# Designing a minibinder against an Lrp/AsnC ligand binding domain

Target, an Lrp/AsnC ligand binding domain-containing protein from Phyllobacteriaceae: MKPVFVQLRCQPGKTYEVADALYKREIASELYSTSGDYDLLLKVYIEDGVDVGKFINDNVANIPGIVRSLTTLTFRAF

Starting binder, 71 residues: MSDREALALLMELAIPKLRAEGMKIFPDSRMALARAMGLEALEDMKRKGIELTEENIRKYMAGVSVMTVEN

This is the structural model for those sequences.
Amino acid sequence: MKPVFVQLRCQPGKTYEVADALYKREIASELYSTSGDYDLLLKVYIEDGVDVGKFINDNVANIPGIVRSLTTLTFRAF
Amino acid sequence: MSDREALALLMELAIPKLRAEGMKIFPDSRMALARAMGLEALEDMKRKGIELTEENIRKYMAGVSVMTVEN
């Protein structure tokens, strides 16, 4: 498994609803309220071999209330 | 060094990687991500039994690359 970070911009007044949906889907290892261009930052562990873009689209980006998202992948070179 | 000192150095090293990825938005969003990355790195170093020294932290982060994708 590897950690992936997703920052979410939510529609005004929808941040709590989006956060609740993320908790109910049990996909976020960590979830934070943030300031600036994004309202939420989540860390998600994704199994090796899983298409990260598809996973985020299927499990996160389809939640009502999300305006845009930014996904950050980290890599360790051995 | 302490966990707090290690986290501070990990964050400091994460920032330029995020700037290189063209994260041009508010510093608050970049700092929040750098902190999340630093915490994950700190926990990973502990899980692997890597001593928290400046040398080891710099070696750890030198092996980290990032890529961001806007959805």

The site spanned the target's Ser69–Ala77 stretch, which paired with the binder's C-terminal strand, and a sheet face around target Phe5 and the Thr34–Tyr38 loop, both met by the binder's second helix. All structures and outcomes here are a structural model's predictions, plausible but not checked by experiment.

Each round changed the parent, the best design up to that point.

## Round 1: Pro27Asp

Pro27Asp was predicted to boost binding greatly and was kept. Just before the binder's second helix, proline had made no stable contact. Aspartate lay against target Gly36 and hydrogen-bonded to the backbone of target Asp37, while binder Asp28 and Ser29 gained contacts with target Ser35. Better seating on this loop apparently outweighed the neighboring like charges and binder Phe26's lost contact with Asp37.

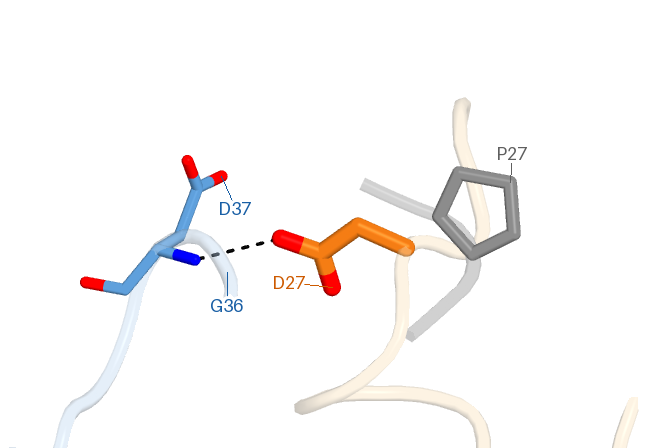
Pro27Asp beside target Gly36 and Asp37, with the old side chain gray, the new one orange and target residues blue. In every panel, a dashed line is a polar contact in that particular model; the text goes by what most predictions agree on, which may be fewer bonds.

## Round 2: Val69Phe

Val69Phe left predicted binding about level, so the parent stayed. This binder strand position retained its backbone hydrogen bond to target Thr71, and the ring added packing against target Val52, Gly53, Thr71 and Leu73. The extra contact brought no evident benefit.

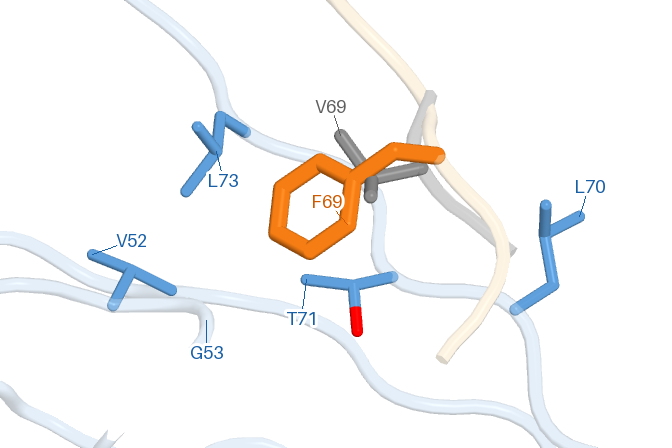
Val69Phe with target Val52, Gly53, Thr71 and Leu73.

## Round 3: Ser65His

Ser65His made little difference to predicted binding and was dropped. Both residues paired with target Phe75 through the strand backbone and rested against it. Histidine also reached target Ala77, but binder Val64 lost contact with target Arg76.

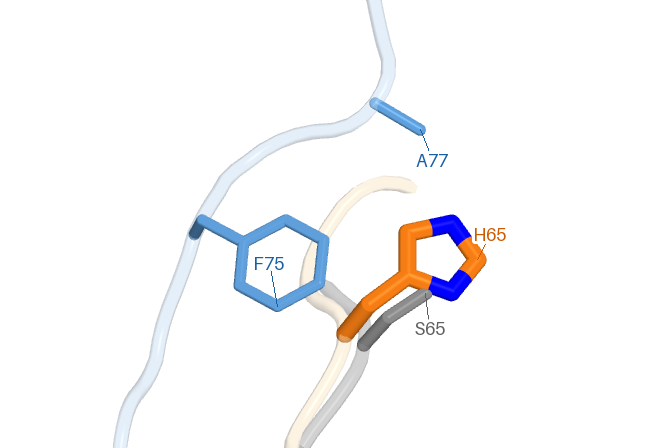
Ser65His with target Phe75 and Ala77.

## Round 4: Asp44Glu

Predicted binding held steady with Asp44Glu, which was not kept. On the binder's second helix, aspartate had only grazed target Arg76, and the longer glutamate found no lasting partner.

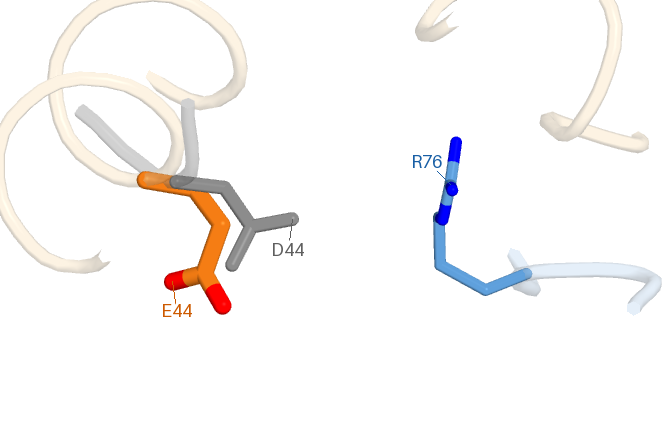
Asp44Glu near target Arg76.

## Round 5: Asp28Glu, Ala36Val and Thr68Ile

Together, Asp28Glu, Ala36Val and Thr68Ile were predicted to diminish binding and were discarded. Binder Glu28 still hydrogen-bonded to target Ser35 but stopped packing against it. Binder Val36 reached beyond target Phe5 to Tyr32 and Leu41, and binder Ile68 exchanged target Thr72 for Leu70. Binder Ser29 lost its bond to the target's Asp37 backbone, and binder Glu43 its salt bridge to target Lys43. The helix may have shifted, though no single change could be blamed.

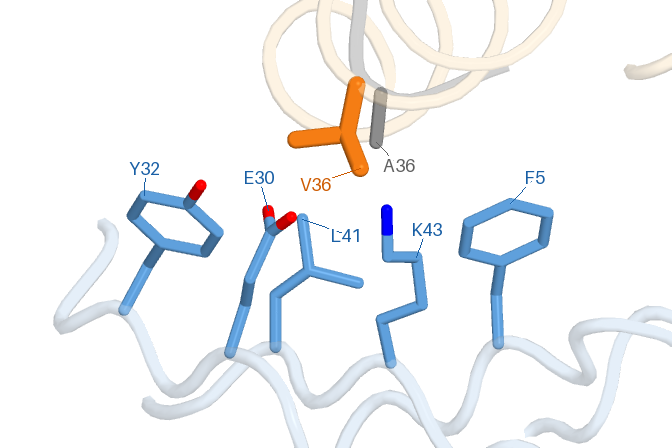
Ala36Val with target Phe5, Tyr32, Leu41 and Lys43.

## Round 6: Leu33Val, Glu43Gln and Lys48Gln

Leu33Val, Glu43Gln and Lys48Gln, all in the binder's second helix, were predicted to diminish binding sharply, and the parent stood. Leu33 had covered target Phe5, Gln7 and Thr72; the shorter valine touched Gln7 and Leu41 instead. Gln43 gave up the salt bridge to target Lys43. These losses probably outweighed any relief from removing Lys48's positive charge near target Arg76.

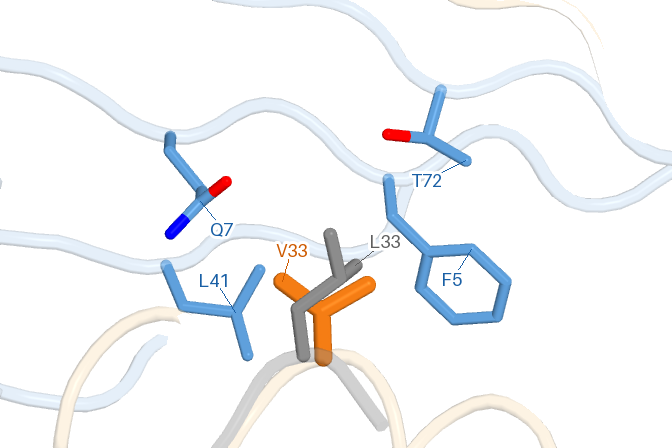
Leu33Val with target Phe5, Gln7, Leu41 and Thr72.

## Round 7: Leu33Tyr, Val64Phe and Met67Tyr

Leu33Tyr, Val64Phe and Met67Tyr were predicted to diminish binding severely and were set aside. The model could no longer place the binder reliably. Aromatic rings had replaced the helix leucine over target Phe5 and the strand residues against target Arg76 and Phe75. Crowding was a plausible cause, but its source was unresolved.

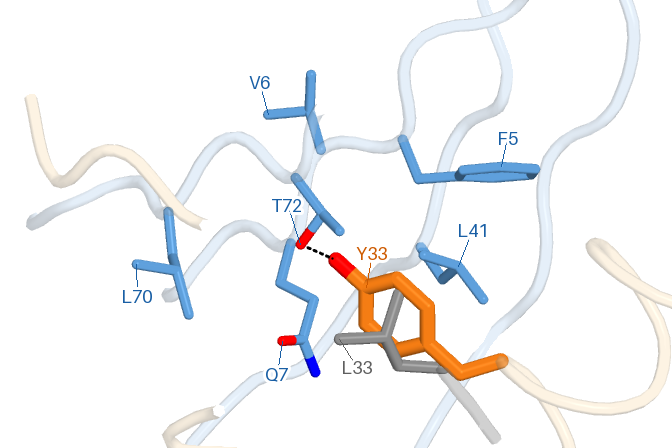
Leu33Tyr with target Phe5, Gln7, Leu41, Leu70 and Thr72.

## Round 8: Arg30Lys, Met67Arg and Val69Ile

Arg30Lys, Met67Arg and Val69Ile were predicted to boost binding, and this design became the parent. In the binder's helix, Lys30 preserved the salt bridge to target Asp37 with less packing. In its strand, Arg67 maintained methionine's backbone pairing with target Leu73 and contact with Phe75, while Ile69 added hydrophobic contact with Leu73. Binder Asn71 regained a hydrogen bond to target Ser69. The gain could not be assigned to any one change.

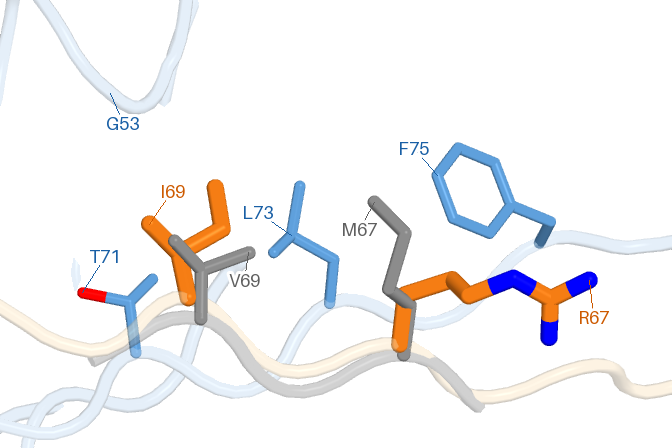
Met67Arg and Val69Ile with target Gly53, Thr71, Leu73 and Phe75.

## Round 9: Asp28Lys, Glu70Phe and Asn71Ser

With Asp28Lys, Glu70Phe and Asn71Ser, binding was predicted to diminish steeply, and none was retained. No dependable complex emerged. Binder Asp28 had hydrogen-bonded to target Ser35, and binder Asn71 to target Asn57 and Ser69, whereas Glu70 had hardly met the target. Disturbing polar anchors at both ends of the interface may have been responsible.

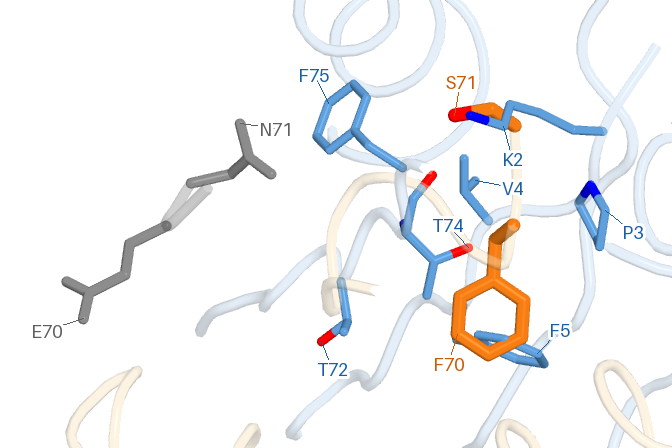
Asn71Ser and Glu70Phe laid onto the parent's pose, with target residues including Phe5, Thr72, Thr74 and Phe75.

## Round 10: Thr68Ile

Thr68Ile alone had no appreciable effect on predicted binding and was not adopted. In the binder's strand, threonine had touched target Leu70 and Thr72, and isoleucine touched only Leu70. This tolerance suggested that the other changes had mattered more in round 5, although the parent differed.

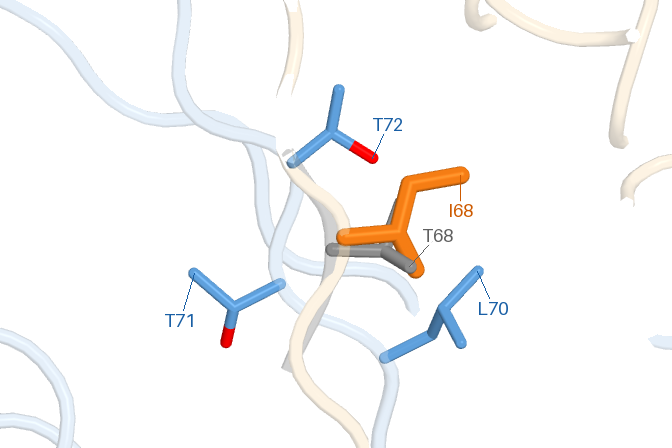
Thr68Ile with target Leu70, Thr71 and Thr72.

## Round 11: Tyr60Phe, Gly63Glu and Ser65His

Tyr60Phe, Gly63Glu and Ser65His were predicted to leave binding much as it was, so the parent remained. At the end of the binder's third helix, Phe60 still lay against target Arg76 but lost a hydrogen bond to it, while Glu63 gained a salt bridge there. Binder His65 packed along target Phe75–Ala77. Gains and losses may have cancelled.

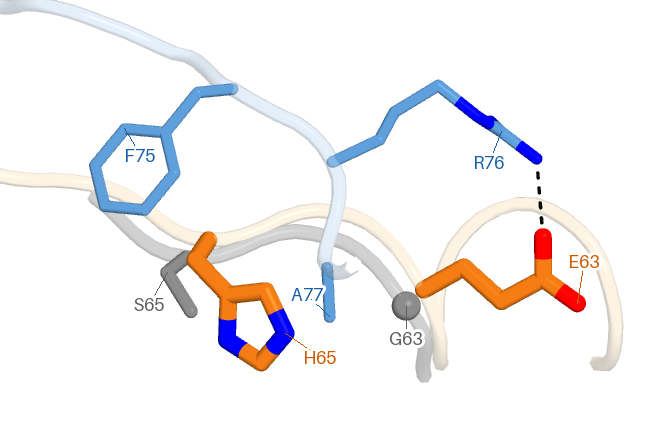
Ser65His and Gly63Glu with target Phe75, Arg76 and Ala77.

## Round 12: Leu33Val, Ala36Gly and Glu40Lys

Leu33Val, Ala36Gly and Glu40Lys were predicted to diminish binding heavily and were discarded. The binder's placement became uncertain. Two helix side chains covering target Phe5 had shrunk, and a positive charge had replaced the glutamate paired with target Lys43. Lost packing and repulsion could both have contributed.

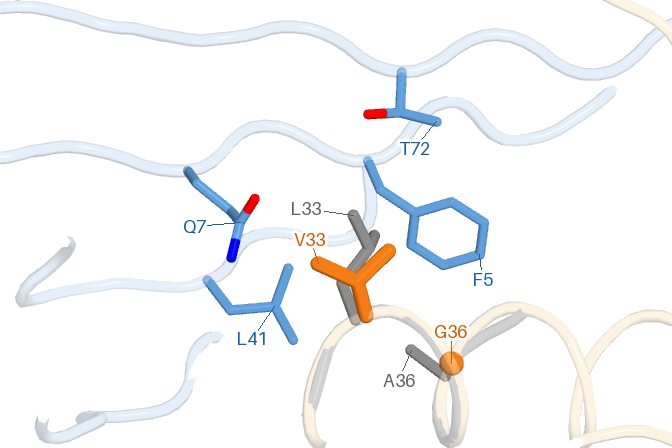
Leu33Val and Ala36Gly laid onto the parent's pose, with target Phe5, Gln7, Leu41 and Thr72.

## Round 13: Leu33Gly

Leu33Gly by itself was predicted to diminish binding drastically and was dropped. It removed the side chain covering target Phe5, Gln7 and Thr72, and no trustworthy arrangement remained. Glycine may also have loosened the binder's helix. Alongside the valine and tyrosine designs, this suggested that leucine's size and shape suited the spot.

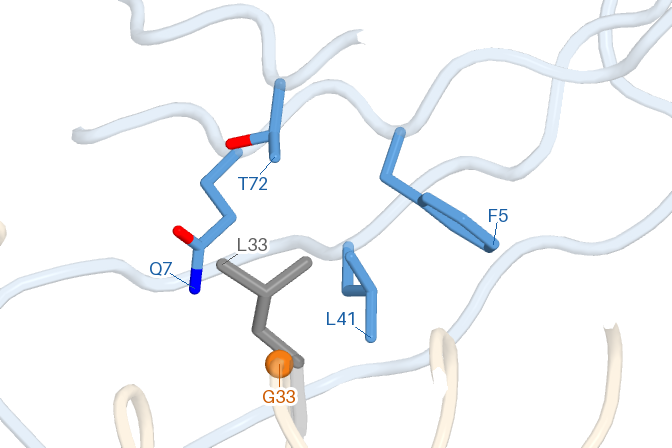
Leu33Gly laid onto the parent's pose, with target Phe5, Gln7, Leu41 and Thr72.

## Round 14: Asp44Glu

On the newer parent, Asp44Glu again left predicted binding essentially unchanged and was not kept. Neither acid at this binder helix position engaged the target consistently.

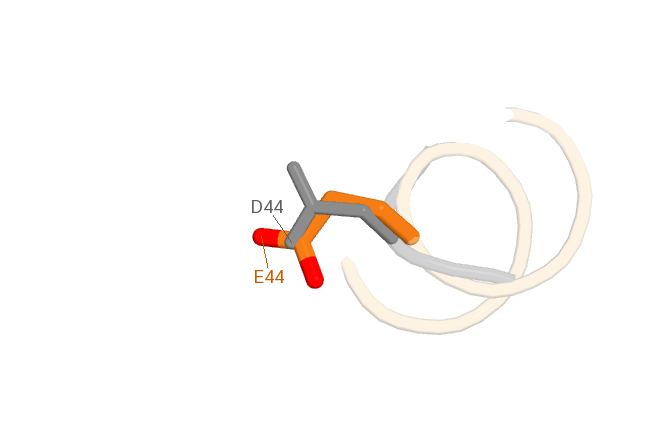
Asp44Glu, with no target residue close enough to draw.

## Round 15: Arg67Glu

Arg67Glu was predicted to be roughly neutral for binding, and arginine stayed. Glutamate preserved the strand's backbone bond to target Leu73 and the packing against Phe75, so charge seemed unimportant here.

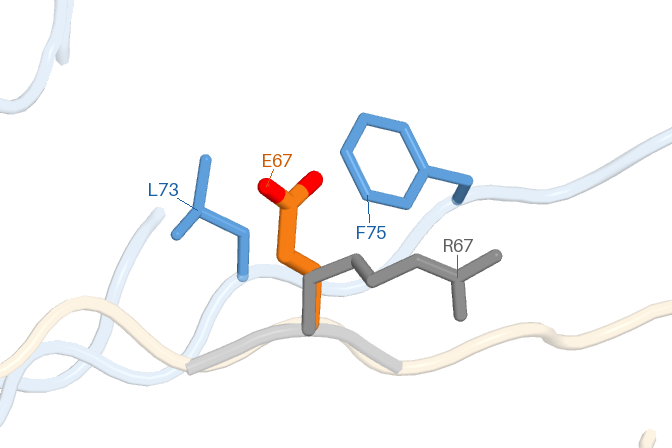
Arg67Glu with target Leu73 and Phe75.

## Round 16: Met61Arg

Met61Arg was predicted to diminish binding substantially and was not carried forward. The model found no convincing complex, although this methionine in the binder's third helix had made no persistent target contact. Interface contacts did not explain the result; arginine may have disrupted the binder's own fold.

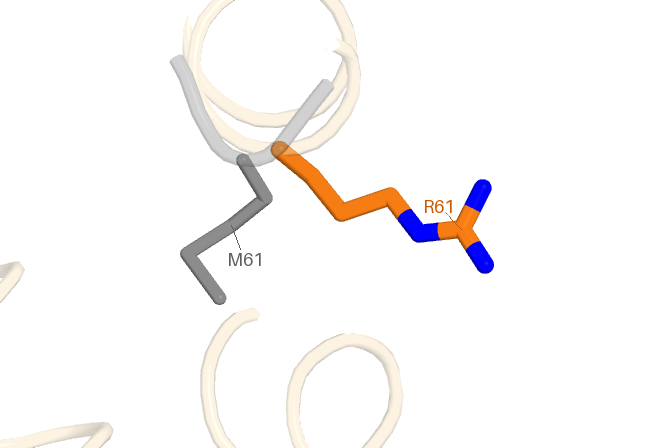
Met61Arg laid onto the parent's pose, with no target residue close enough to draw.

## The final design

The best design came from round 8 and carried Pro27Asp, Arg30Lys, Met67Arg and Val69Ile. Its interface was modelled with confidence, and it was predicted to bind far better than the start.

Final sequence: MSDREALALLMELAIPKLRAEGMKIFDDSKMALARAMGLEALEDMKRKGIELTEENIRKYMAGVSVRTIEN

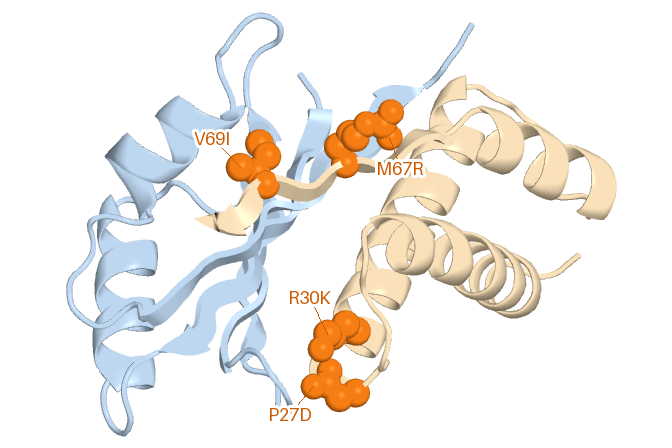
The final complex, with the target pale blue, the binder pale orange and side chains that differ from the start as orange spheres.

## What the target wanted

The predictions favored short polar side chains at binder positions 27–29 to hydrogen-bond with the target's Ser35–Asp37 loop, especially Asp27, plus a positive residue at 30 facing target Asp37. Over target Phe5, they favored binder Leu33, flanked by Ala36 and Met37. Designs that fared well also kept binder Glu40 and Glu43, the acids near target Lys43.

The binder's strand appeared to rely mainly on backbone pairing, tolerating several side chains at 65 and 67–69. The best design had Ile69 against target Leu73 and Asn71 bonded to target Asn57 and Ser69.

The predictions argued against shrinking Leu33 or putting arginine at binder position 61. Added aromatic bulk at 33 and charge reversals at 28 or 40 also looked risky, though these were tried only alongside other changes.